# Binder mutations against nicotinamide-nucleotide adenylyltransferase

Target, nicotinamide-nucleotide adenylyltransferase: MNPRTPPVYNRRHPFSPQRYRPNRSTPVAQTRAHLQHSSPQQMQIRIHQILHAVECPTLGSVLGGTVRSNERSAHPPWSSQSGKRDPQQIGRVAAAASVNVPDKMKSRIPVVLLACGSFNPITNMHLRLFEVARDHLHQTGRYRVIGGIISPVNDNYGKKDLVAARHRVAMARLALQTSDWIQVDPWESEQVQWTETVKVLRHHHSELLRSLPWKEGLDQGKVDSPGPAAVPELKLLCGADVLKTFQTPNLWKDKHIQEIVEKFGLVCVDRAGHDPKGYILGSPILQRYQDNIHLAREPVQNEISATYIRRALGQGQSVKYLLPDAVIAYIKEHNLYTSPGEE

Starting design, a 92-residue minibinder: MESEEMRLYKEQFESDAKSLLKAADEASKKGLIPLRILRMFMKAMEETREDYKEMVEPELDEEEVEELFDFFYDVSFETLDTLFRFYKRSQQ

Co-folded model of the target and the binder:
Amino acid sequence: MNPRTPPVYNRRHPFSPQRYRPNRSTPVAQTRAHLQHSSPQQMQIRIHQILHAVECPTLGSVLGGTVRSNERSAHPPWSSQSGKRDPQQIGRVAAAASVNVPDKMKSRIPVVLLACGSFNPITNMHLRLFEVARDHLHQTGRYRVIGGIISPVNDNYGKKDLVAARHRVAMARLALQTSDWIQVDPWESEQVQWTETVKVLRHHHSELLRSLPWKEGLDQGKVDSPGPAAVPELKLLCGADVLKTFQTPNLWKDKHIQEIVEKFGLVCVDRAGHDPKGYILGSPILQRYQDNIHLAREPVQNEISATYIRRALGQGQSVKYLLPDAVIAYIKEHNLYTSPGEE
Amino acid sequence: MESEEMRLYKEQFESDAKSLLKAADEASKKGLIPLRILRMFMKAMEETREDYKEMVEPELDEEEVEELFDFFYDVSFETLDTLFRFYKRSQQ
């Protein structure tokens, strides 16, 4: 999905090379002096302020302008599709005795799903990935999926026929109008440089931690947020094609693959033409962490893809019922995908 | 090729991260860390990373700046991950 190195036409995008180094390199002695006067004092000041806040719990947020979780959504919208009338399971032998775990809301691990991709355009099959992954995780009895993030790639990804990110983000927002749990986040697409998938995961995990609800209470755990079970995990959602790319030499750093599957976890939704179990067994890293790789299967096999959609549009064919109507209208309004390209 | 300048920036940034972690470790051993305090630790690490980015950008060439930005990001992430583990430990 997001390779380590940027595409050839934009391999390095620092600023304009010649303009971003107006000064000579700082000699080592000047670097030492600079560091002595600037950095260590500032960190000690920050530590001092934090330690004072620990001792003075009546003030929560110290500075204005910080992101306050209670001013944003305190909880993302929950999926409320859980059955109202849940038939009691009977008949399981010893397993029935161990069924005590499944329906306690606080014992389930909250999960947010992140899908990185081109979304060029977003299709109903991209939306299906989220639904299939959520169903799969809920069937385990261990997880509660509380949100989903569609993260469109940066324009500098170098994929052929990639329309501008502002359009891909807009189409994703339109497609998600009917969703109560999936949102699009443009952060990845707005970066100046292309961003590795592991860094996108790190970003969103940090944002989840920042957005968690809190409130001032008594000093020892009388906060409204009752503890670590309320902190969501972030899992990467992908198709089996991404899992296959982990086998490609030098496409991914091994430490990044390991971080993805060890720290975050992976939900892979399979479609025909892949062997995801084989991919896992053929990789020592994936095999070691295979308990954190969830294989789900799309039950309704079909050939809907963004590549097919772009081809059909280029040939003047209808894509009605393959995309949401609002996305089709946007494509027409902006004359997207009108070139009869090689795809 | 890592210059002595690059090494000094990396060493000092790691030292700042370790100082922050030491403070958080001590706090977690004394009792429960509220979520607001975790966020203050996280903000301190992020602000420190931004300070270093501003410090190095005008002083080094583009390749050196890119390498330091990646290094600062990696160390910051490992620091944030460790802060979260201390927070979770304090909740037990």
């Amino acid at each position: 999905m997001n390779p380590r190195t940027p595409p050839v036409y934009n391999r390095r995008h620092p600023f304009s090379p010649q303009r971003y180094r107006p000064n000579r390199s700082t000699p080592v002695a000047q670097t030492r002096a600079h560091l002595q006067h600037s950095s260590p004092q500032q960190m000690q000041i920050r530590i001092h302020q934090i330690l004072h806040a620990v001792e003075c719990p009546t003030l929560g947020s110290v500075l204005g302008g910080t992101v306050r979780s209670n001013e944003r959504s305190a909880h993302p919208p929950w999926s409320s599709q859980s059955g109202k009338r849940d038939p009691q399971q009977i008949g399981r032998v010893a397993a029935a005795a161990s069924v005590n775990v499944p329906d306690k809301m606080k014992s389930r691990i909250p999960v947010v799903l992140l899908a990185c991709g081109s979304f060029n355009p977003i299709t109903n099959m991209h939306l299906r990935l989220f639904e299939v992954a959520r169903d799969h995780l809920h069937q385990t009895g261990r997880y509660r999926v509380i949100g989903g993030i569609i993260s469109p790639v940066n324009d500098n990804y170098g994929k052929k026929d990639l329309v501008a990110a502002r359009h891909r983000v807009a189409m994703a927002r339109l497609a998600l109008q009917t969703s109560d749990w999936i949102q699009v986040d443009p952060w990845e697409s707005e970066q100046v440089q292309w961003t590795e998938t592991v860094k996108v995961l790190r970003h969103h995990h940090s944002e989840l931690l920042r957005s968690l609800p809190w409130k001032e209470g008594l000093d020892q755990g009388k906060v409204d947020s009752p503890g670590p079970a309320a902190v969501p995990e972030l899992k990467l959602l992908c198709g089996a094609d991404v899992l296959k790319t982990f086998q490609t030499p030098n496409l991914w750093k091994d430490k990044h693959i390991q971080e993805i599957v060890e720290k975050f976890g992976l939900v892979c939704v399979d479609r025909a033409g892949h062997d995801p179990k084989g991919y896992i067994l053929g990789s020592p890293i994936l095999q070691r962490y295979q308990d954190n790789i969830h294989l789900a299967r799309e039950p309704v096999q079909n050939e809907i893809s963004a590549t097919y959609i772009r081809r059909a549009l280029g040939q003047g064919q209808s894509v009605k019922y393959l995309l949401p109507d609002a996305v089709i209208a946007y494509i027409k309004e902006h004359n997207l995908y009108t070139s009869p390209g090689e795809e | 090729m890592e210059s002595e300048e690059m090494r000094l920036y990396k060493e000092q940034f790691e030292s700042d991260a370790k100082s922050l972690l030491k403070a958080a470790d001590e706090a977690s051993k004394k009792g429960l860390i509220p979520l607001r305090i975790l966020r203050m630790f996280m903000k301190a690490m992020e602000e420190t990373r931004e300070d270093y980015k501003e410090m190095v950008e005008p002083e080094l060439d583009e390749e050196e700046v890119e390498e330091l930005f990646d290094f600062f990001y990696d160390v910051s992430f490992e620091t944030l991950d460790t802060l979260f583990r201390f927070y979770k430990r304090s909740q037990q």

The site is largely helical. Binder helices 1 and 2 lie against a target stretch running from Pro27 to Pro57, while helices 2 and 3 meet a second surface that includes the target's Arg202, Leu209, Arg210 and Lys263. All structures and binding outcomes here are computed, and none is measured. Each round mutates the running best binder, initially the starting design, and is compared with it.

## Round 1: Tyr52Glu

The Tyr52Glu mutant shows diminished predicted binding. In helix 2, Tyr52 rests against the target's Ser39 and hydrogen-bonds to it, whereas the glutamate variant cannot be placed reliably on the target. A shorter, charged side chain probably cannot replace the ring's packing and reach. Tyr52 stays.

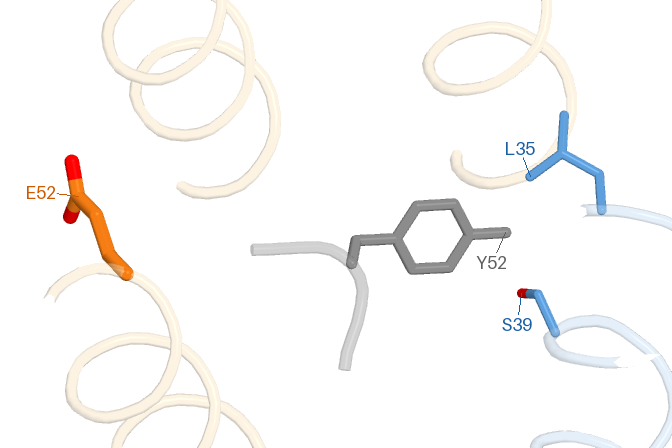
Tyr52Glu overlaid on the earlier pose near target Leu35 and Ser39, with the old side chain gray, the new one orange and target residues blue. These views use one predicted model apiece and draw its polar contacts as dashes; the text goes by what most predictions agree on, which may be fewer bonds.

## Round 2: Pro58Leu

With Pro58Leu, predicted binding holds steady. This helix 2 proline has no consistent target contact, and leucine only grazes the target's Arg21. The binder shifts, gaining hydrogen bonds from its Glu59 to target Thr31 and His34 but losing the salt bridge from its Asp81 to target Lys263. These changes may offset each other, and the mutation is not kept.

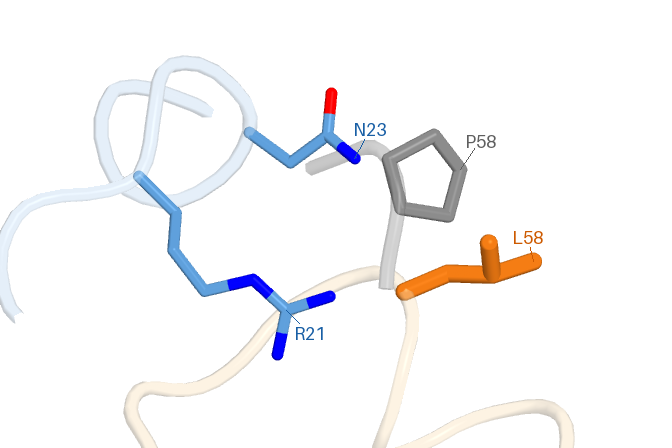
Pro58Leu with target Arg21 and Asn23.

## Round 3: Leu32Thr

The Leu32Thr mutation is predicted to spare affinity for the target. Neither side chain makes a lasting target contact from this loop position, which probably explains the tolerance. Binder Arg39 stops packing against target Leu212, at no apparent cost. The running best is unchanged.

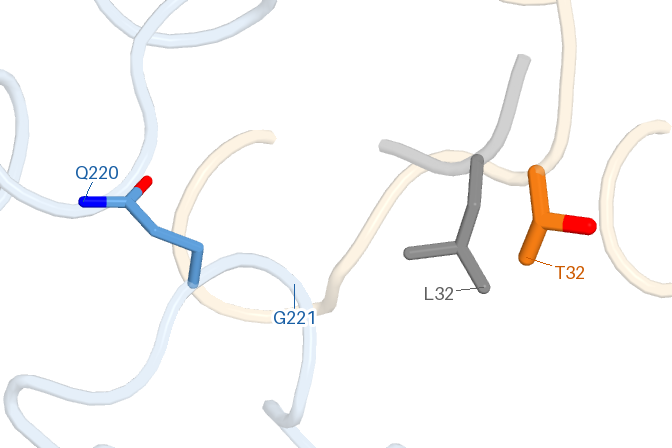
Leu32Thr with target Gln220 and Gly221.

## Round 4: Arg36Tyr

Under Arg36Tyr, the interface is expected to become much weaker. Arg36, in helix 2, lies against the target's Pro57 and Trp214, and with tyrosine no dependable binding arrangement emerges. A long, flexible side chain may fit this space in a way that a rigid ring cannot. Arg36 is retained.

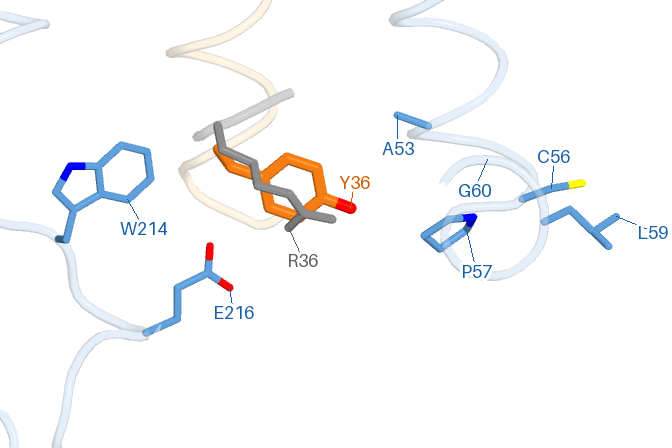
Arg36Tyr among target residues including Ala53, Pro57 and Trp214.

## Round 5: Ser19Ala+Met42Phe

Ser19Ala+Met42Phe is a probable large improvement in modelled binding. In helix 1, Ser19 brushes the target's Ile47, and alanine lightly touches both Ile47 and Gln44. In helix 2, Met42 packs against target Ser206 and Leu209, while phenylalanine meets Leu209 and Leu212. The binder also shifts, bringing its Leu32 onto target Val54 and its Glu66 into a salt bridge with target Lys253.

An aromatic ring plausibly suits the leucine patch, and alanine generally favors helices, but neither mutation is tested alone. Both enter the running best.

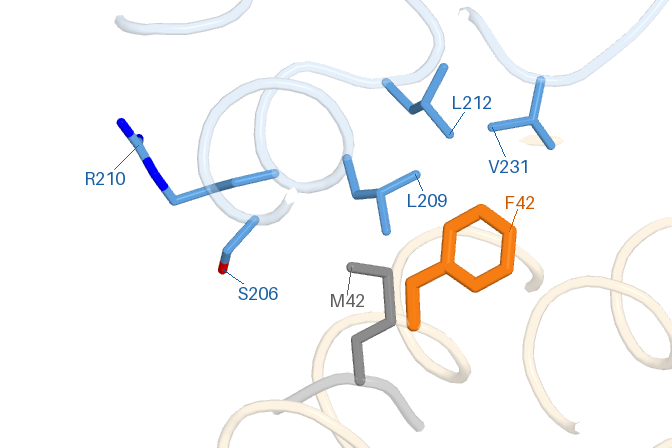
Met42Phe with target Ser206, Leu209, Arg210, Leu212 and Val231.

## Round 6: Glu47Asp

Carrying Glu47Asp, the binder is predicted to bind the target less readily. Glu47, in helix 2, packs against the target's Arg46 and forms a salt bridge with it. Aspartate has the same charge but is one carbon shorter and scarcely reaches that arginine, which may account for the loss here. Binder Asp70 also loses its hydrogen bond to target His256. Glu47 stays.

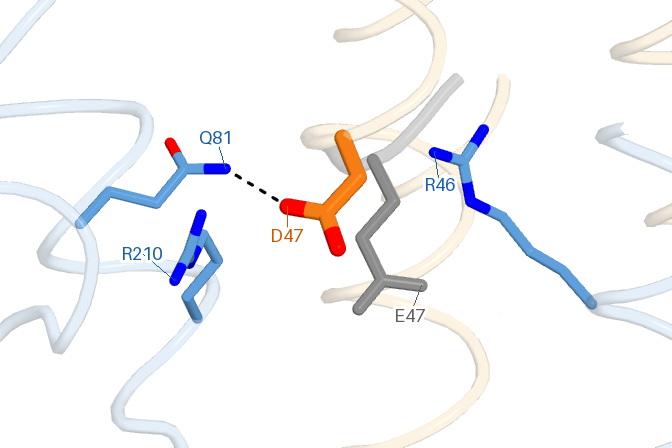
Glu47Asp with target Arg46, Gln81 and Arg210.

## Round 7: Leu20Glu

The Leu20Glu mutant shows greatly diminished predicted binding. Leu20 packs from helix 1 onto the target's Met43, and the variant has no credible placement on the target. The likely cause is the cost of burying a carboxylate against a nonpolar surface. The mutation is dropped.

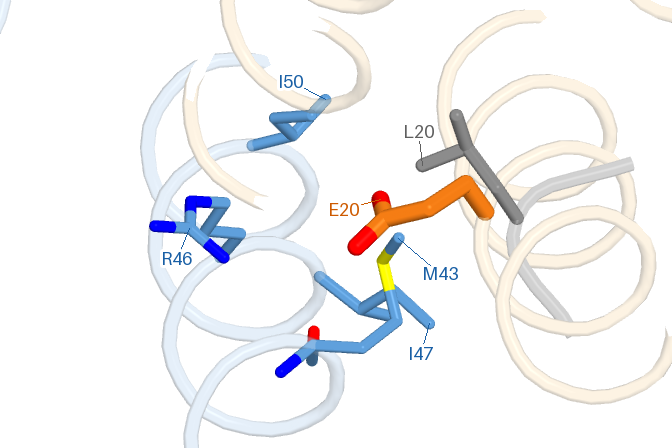
Leu20Glu overlaid on the earlier pose near target Met43, Arg46, Ile47 and Ile50.

## Round 8: Asp74Asn

With Asp74Asn, predicted binding weakens. Asp74, in helix 3, sits close to the like-charged target Glu259, while neutral asparagine makes only glancing contact with target Glu259 and Lys263. Binder Tyr73 gains packing on target Phe264 as binder Phe77 loses it. Relieving a repulsion might be expected to help, but the target's Lys255 and Lys263 are also nearby, so the negative charge may be useful overall. Asp74 is retained.

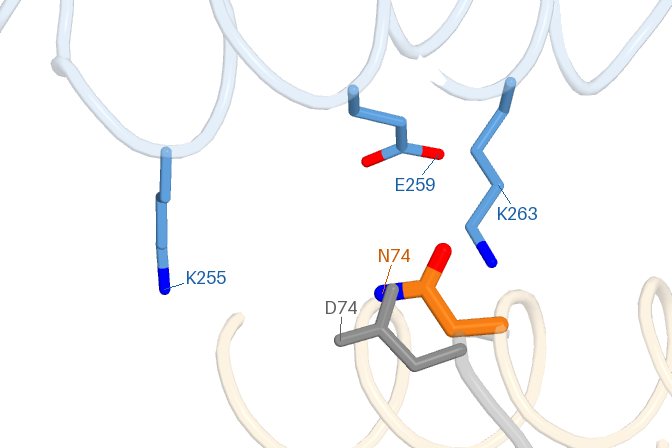
Asp74Asn with target Lys255, Glu259 and Lys263.

## Round 9: Glu66Asp

The Glu66Asp mutation is predicted to boost affinity for the target. Glu66, in helix 3, forms salt bridges with the target's Arg12 and Lys253. Aspartate pairs with target Lys199 instead and, like glutamate, lies near the target's acidic Glu196. The backbone of binder Leu60 gains a hydrogen bond to target Arg21. The shorter acid may seat this region better, although the contacts alone do not establish why. Asp66 joins the running best.

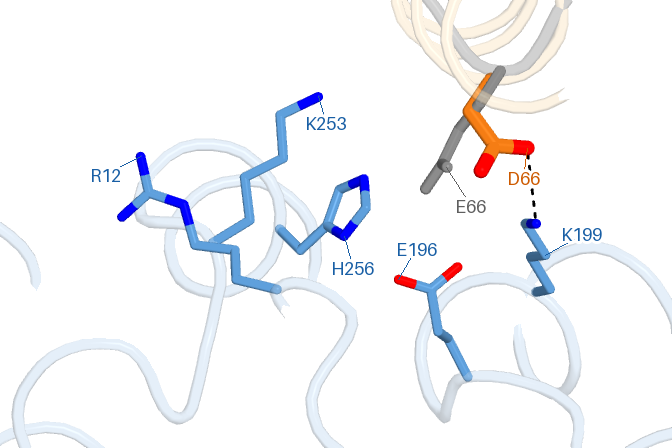
Glu66Asp with target Arg12, Glu196, Lys199 and Lys253.

## Round 10: Glu46Leu

Under Glu46Leu, the predicted interface becomes much weaker. Binder Glu46, in helix 2, forms a salt bridge with the target's Arg210, against which leucine can only pack. Binder Phe42 also loses its packing on target Leu209. This position appears to need a side chain capable of polar bonds, and Glu46 stays.

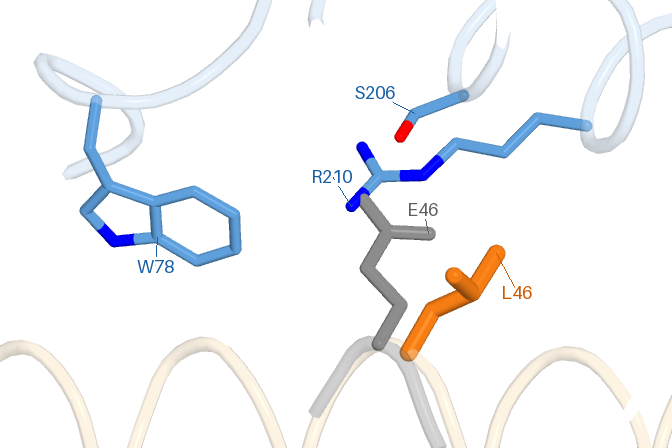
Glu46Leu with target Trp78, Ser206 and Arg210.

## Round 11: Glu47Asp

Glu47Asp, now on the design containing Asp66, is a probable wash for modelled binding. Aspartate again forfeits the salt bridge with the target's Arg46, but this time still packs against it. Binder Glu5 and Glu59 lose contacts with target Thr26. The contrast with round 6 suggests that the cost of shortening this side chain depends on the surrounding design. The mutation is not adopted.

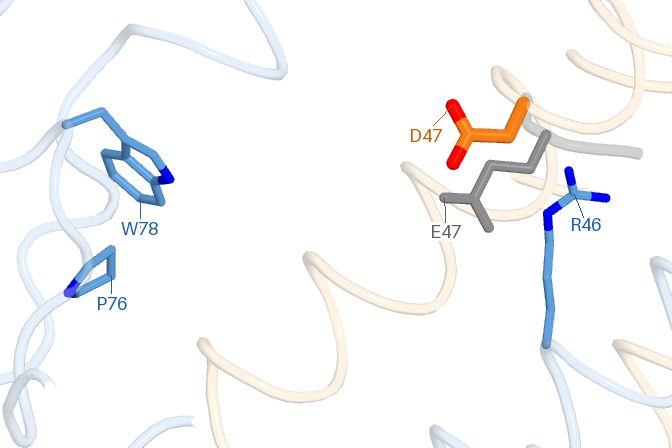
Glu47Asp with target Arg46, Pro76 and Trp78.

## Round 12: Glu5Arg+Asp61Ser

Carrying Glu5Arg+Asp61Ser, the binder is expected to bind the target far less readily. Glu5, in helix 1, rests on the target's Thr26, Pro27 and Val28, while the loop residue Asp61 has no stable target contact in the running best. The variant yields no trustworthy complex. Both mutations make the binder less negative beside an arginine-rich part of the target, a possible cause, but their effects cannot be separated. Neither is kept.

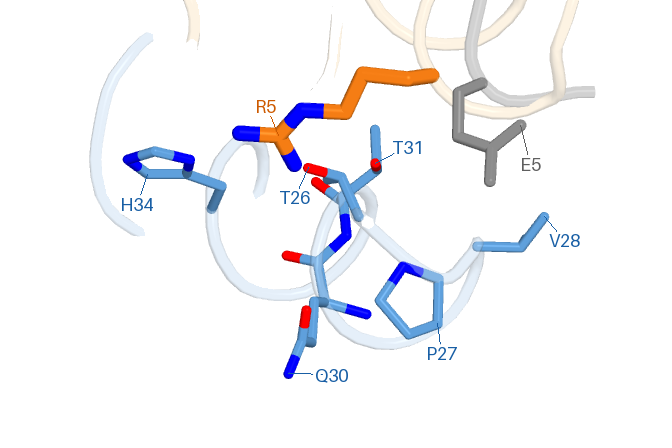
Glu5Arg overlaid on the earlier pose near target Thr26, Pro27, Val28 and Thr31.

## Round 13: Glu4His+Phe77Leu

The Glu4His+Phe77Leu mutant shows sharply diminished predicted binding. In helix 1, Glu4 packs on the target's Val28 and pairs with its Arg32, and histidine keeps neither contact. In helix 3, Phe77 lies against target Glu259, Lys263 and Phe264, whereas the smaller leucine just skims target His205 and Leu209. The binder shifts as well. Either the lost salt bridge or the lost aromatic packing could be responsible, and both mutations are discarded.

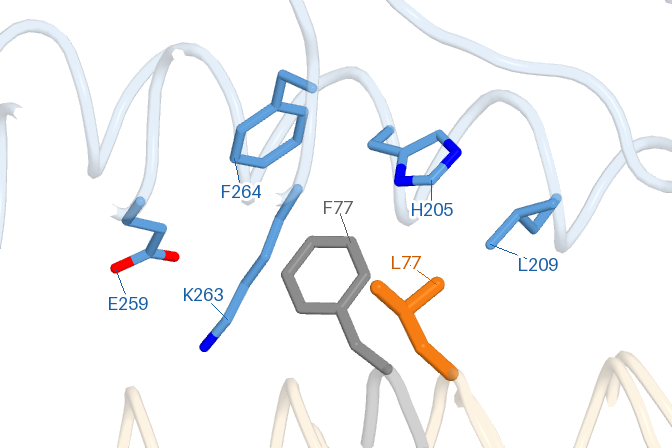
Phe77Leu with target His205, Leu209, Glu259, Lys263 and Phe264.

## Round 14: Glu47Ser+Asp70Met

With Glu47Ser+Asp70Met, predicted binding weakens greatly. Serine gives up Glu47's salt bridge and only brushes the target's Arg46 and Arg210. Asp70, in helix 3, forms salt bridges with target Arg202 and Lys253 and a hydrogen bond with target His256, while methionine merely packs on target Glu259. The binder moves, and its Glu46 and Asp66 lose their salt bridges too. Removing acids that face basic residues is a plausible cause, though the share of each mutation is unknown. The running best stands.

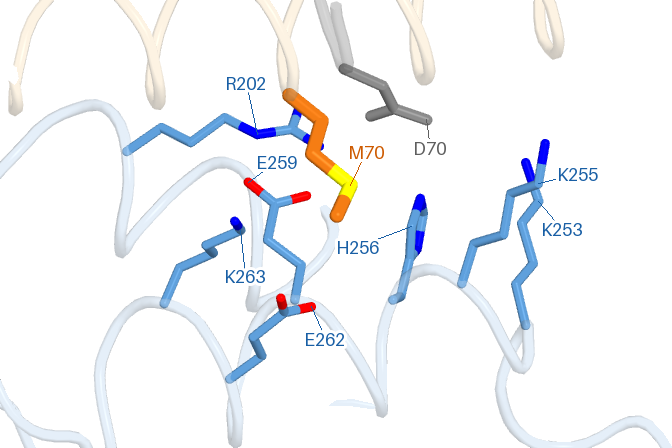
Asp70Met among target residues including Arg202, Lys253, His256 and Glu259.

## Round 15: Phe69Glu

The Phe69Glu mutation is predicted to raise affinity for the target. Phe69, in helix 3, makes only marginal contact with the target's Arg202, whereas glutamate forms a salt bridge with target Lys199. An acid appears to suit this basic surface better than a little-used ring. Binder Tyr73 gains a hydrogen bond to target His205, and binder Glu46 trades its salt bridge with target Arg210 for a hydrogen bond to target Ser206. Glu69 is carried forward.

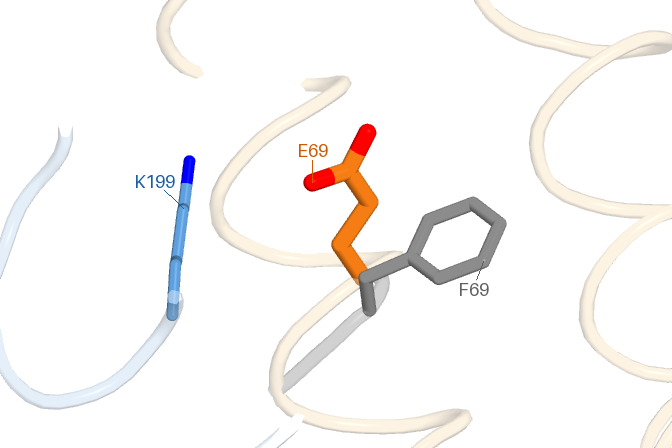
Phe69Glu with target Lys199.

## Round 16: Glu69Asp

Under Glu69Asp, the interface is expected to become neither stronger nor weaker. The salt bridge moves from the target's Lys199 to its Arg202. With a basic partner available to either acid, charge seems to matter more than length here. Glu69 remains.

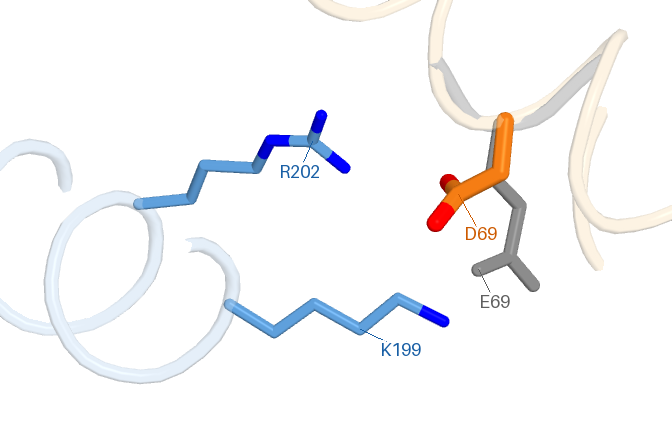
Glu69Asp with target Lys199 and Arg202.

## Round 17: Asp66Pro

Asp66Pro is a probable large impairment of modelled binding. Proline loses the salt bridge with the target's Lys199 and makes only faint contact with target Arg12. The binder shifts, and its Asp70 no longer hydrogen-bonds to target His256. Besides removing the charge, proline may distort helix 3 because it lacks a backbone amide hydrogen. Asp66 is retained.

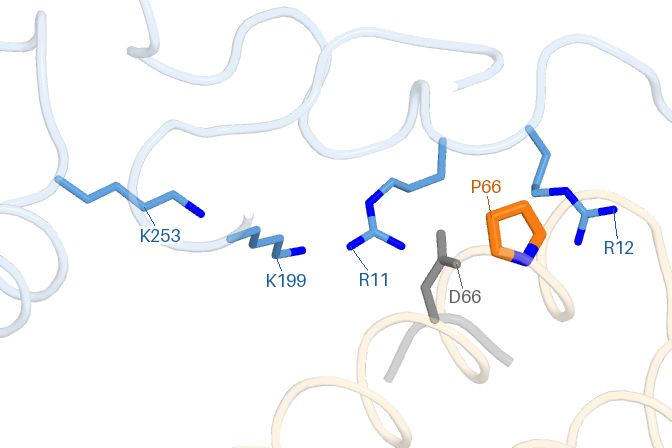
Asp66Pro with target Arg11, Arg12, Lys199 and Lys253.

## Final design

The overall best design comes from round 15 and carries Ser19Ala+Met42Phe+Glu66Asp+Phe69Glu. Its predicted binding is far better than that of the starting design, and its interface is modelled with confidence.

Final sequence: MESEEMRLYKEQFESDAKALLKAADEASKKGLIPLRILRMFFKAMEETREDYKEMVEPELDEEEVDELEDFFYDVSFETLDTLFRFYKRSQQ

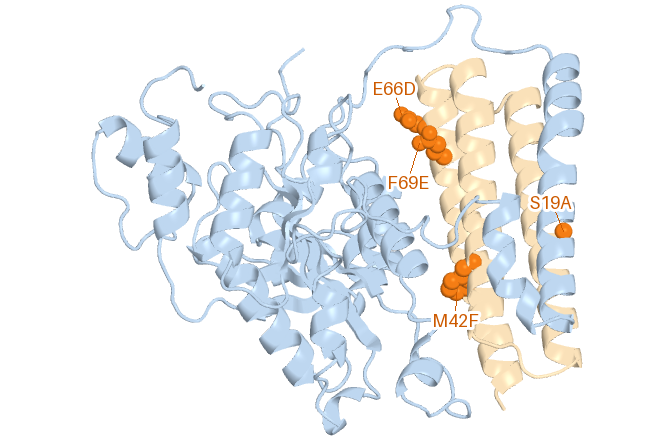
The final complex, with the target pale blue, the binder pale orange and the side chains that differ from the start as orange spheres.

## What the predictions favor

On helices 1 and 2, the predictions favor nonpolar Leu20 against target Met43, Tyr52 for packing and hydrogen bonding at target Ser39, and flexible Arg36 against target Pro57. Binder Phe42 covers target Leu209 and Val231 in the final design, although its benefit is seen only together with Ala19. Binder position 46 favors glutamate, whether its partner is target Arg210 or Ser206. At binder position 47, glutamate is the safer choice for reaching target Arg46.

On helix 3, the predictions favor acids facing the target's Lys199, Arg202 and Lys263: aspartate at binder positions 66, 70 and 74, and either acid at 69. Support for Asp70, as for binder Glu4, Glu5 and Phe77, comes from paired mutations and is less certain. Binder positions 32 and 58 tolerate the substitutions tried.

The changes to avoid in the binder are glutamate at 20 or 52, tyrosine at 36, leucine at 46 and proline at 66. Neutralizing an acid merely because a like charge lies nearby is also disfavored at position 74, where target lysines are within reach.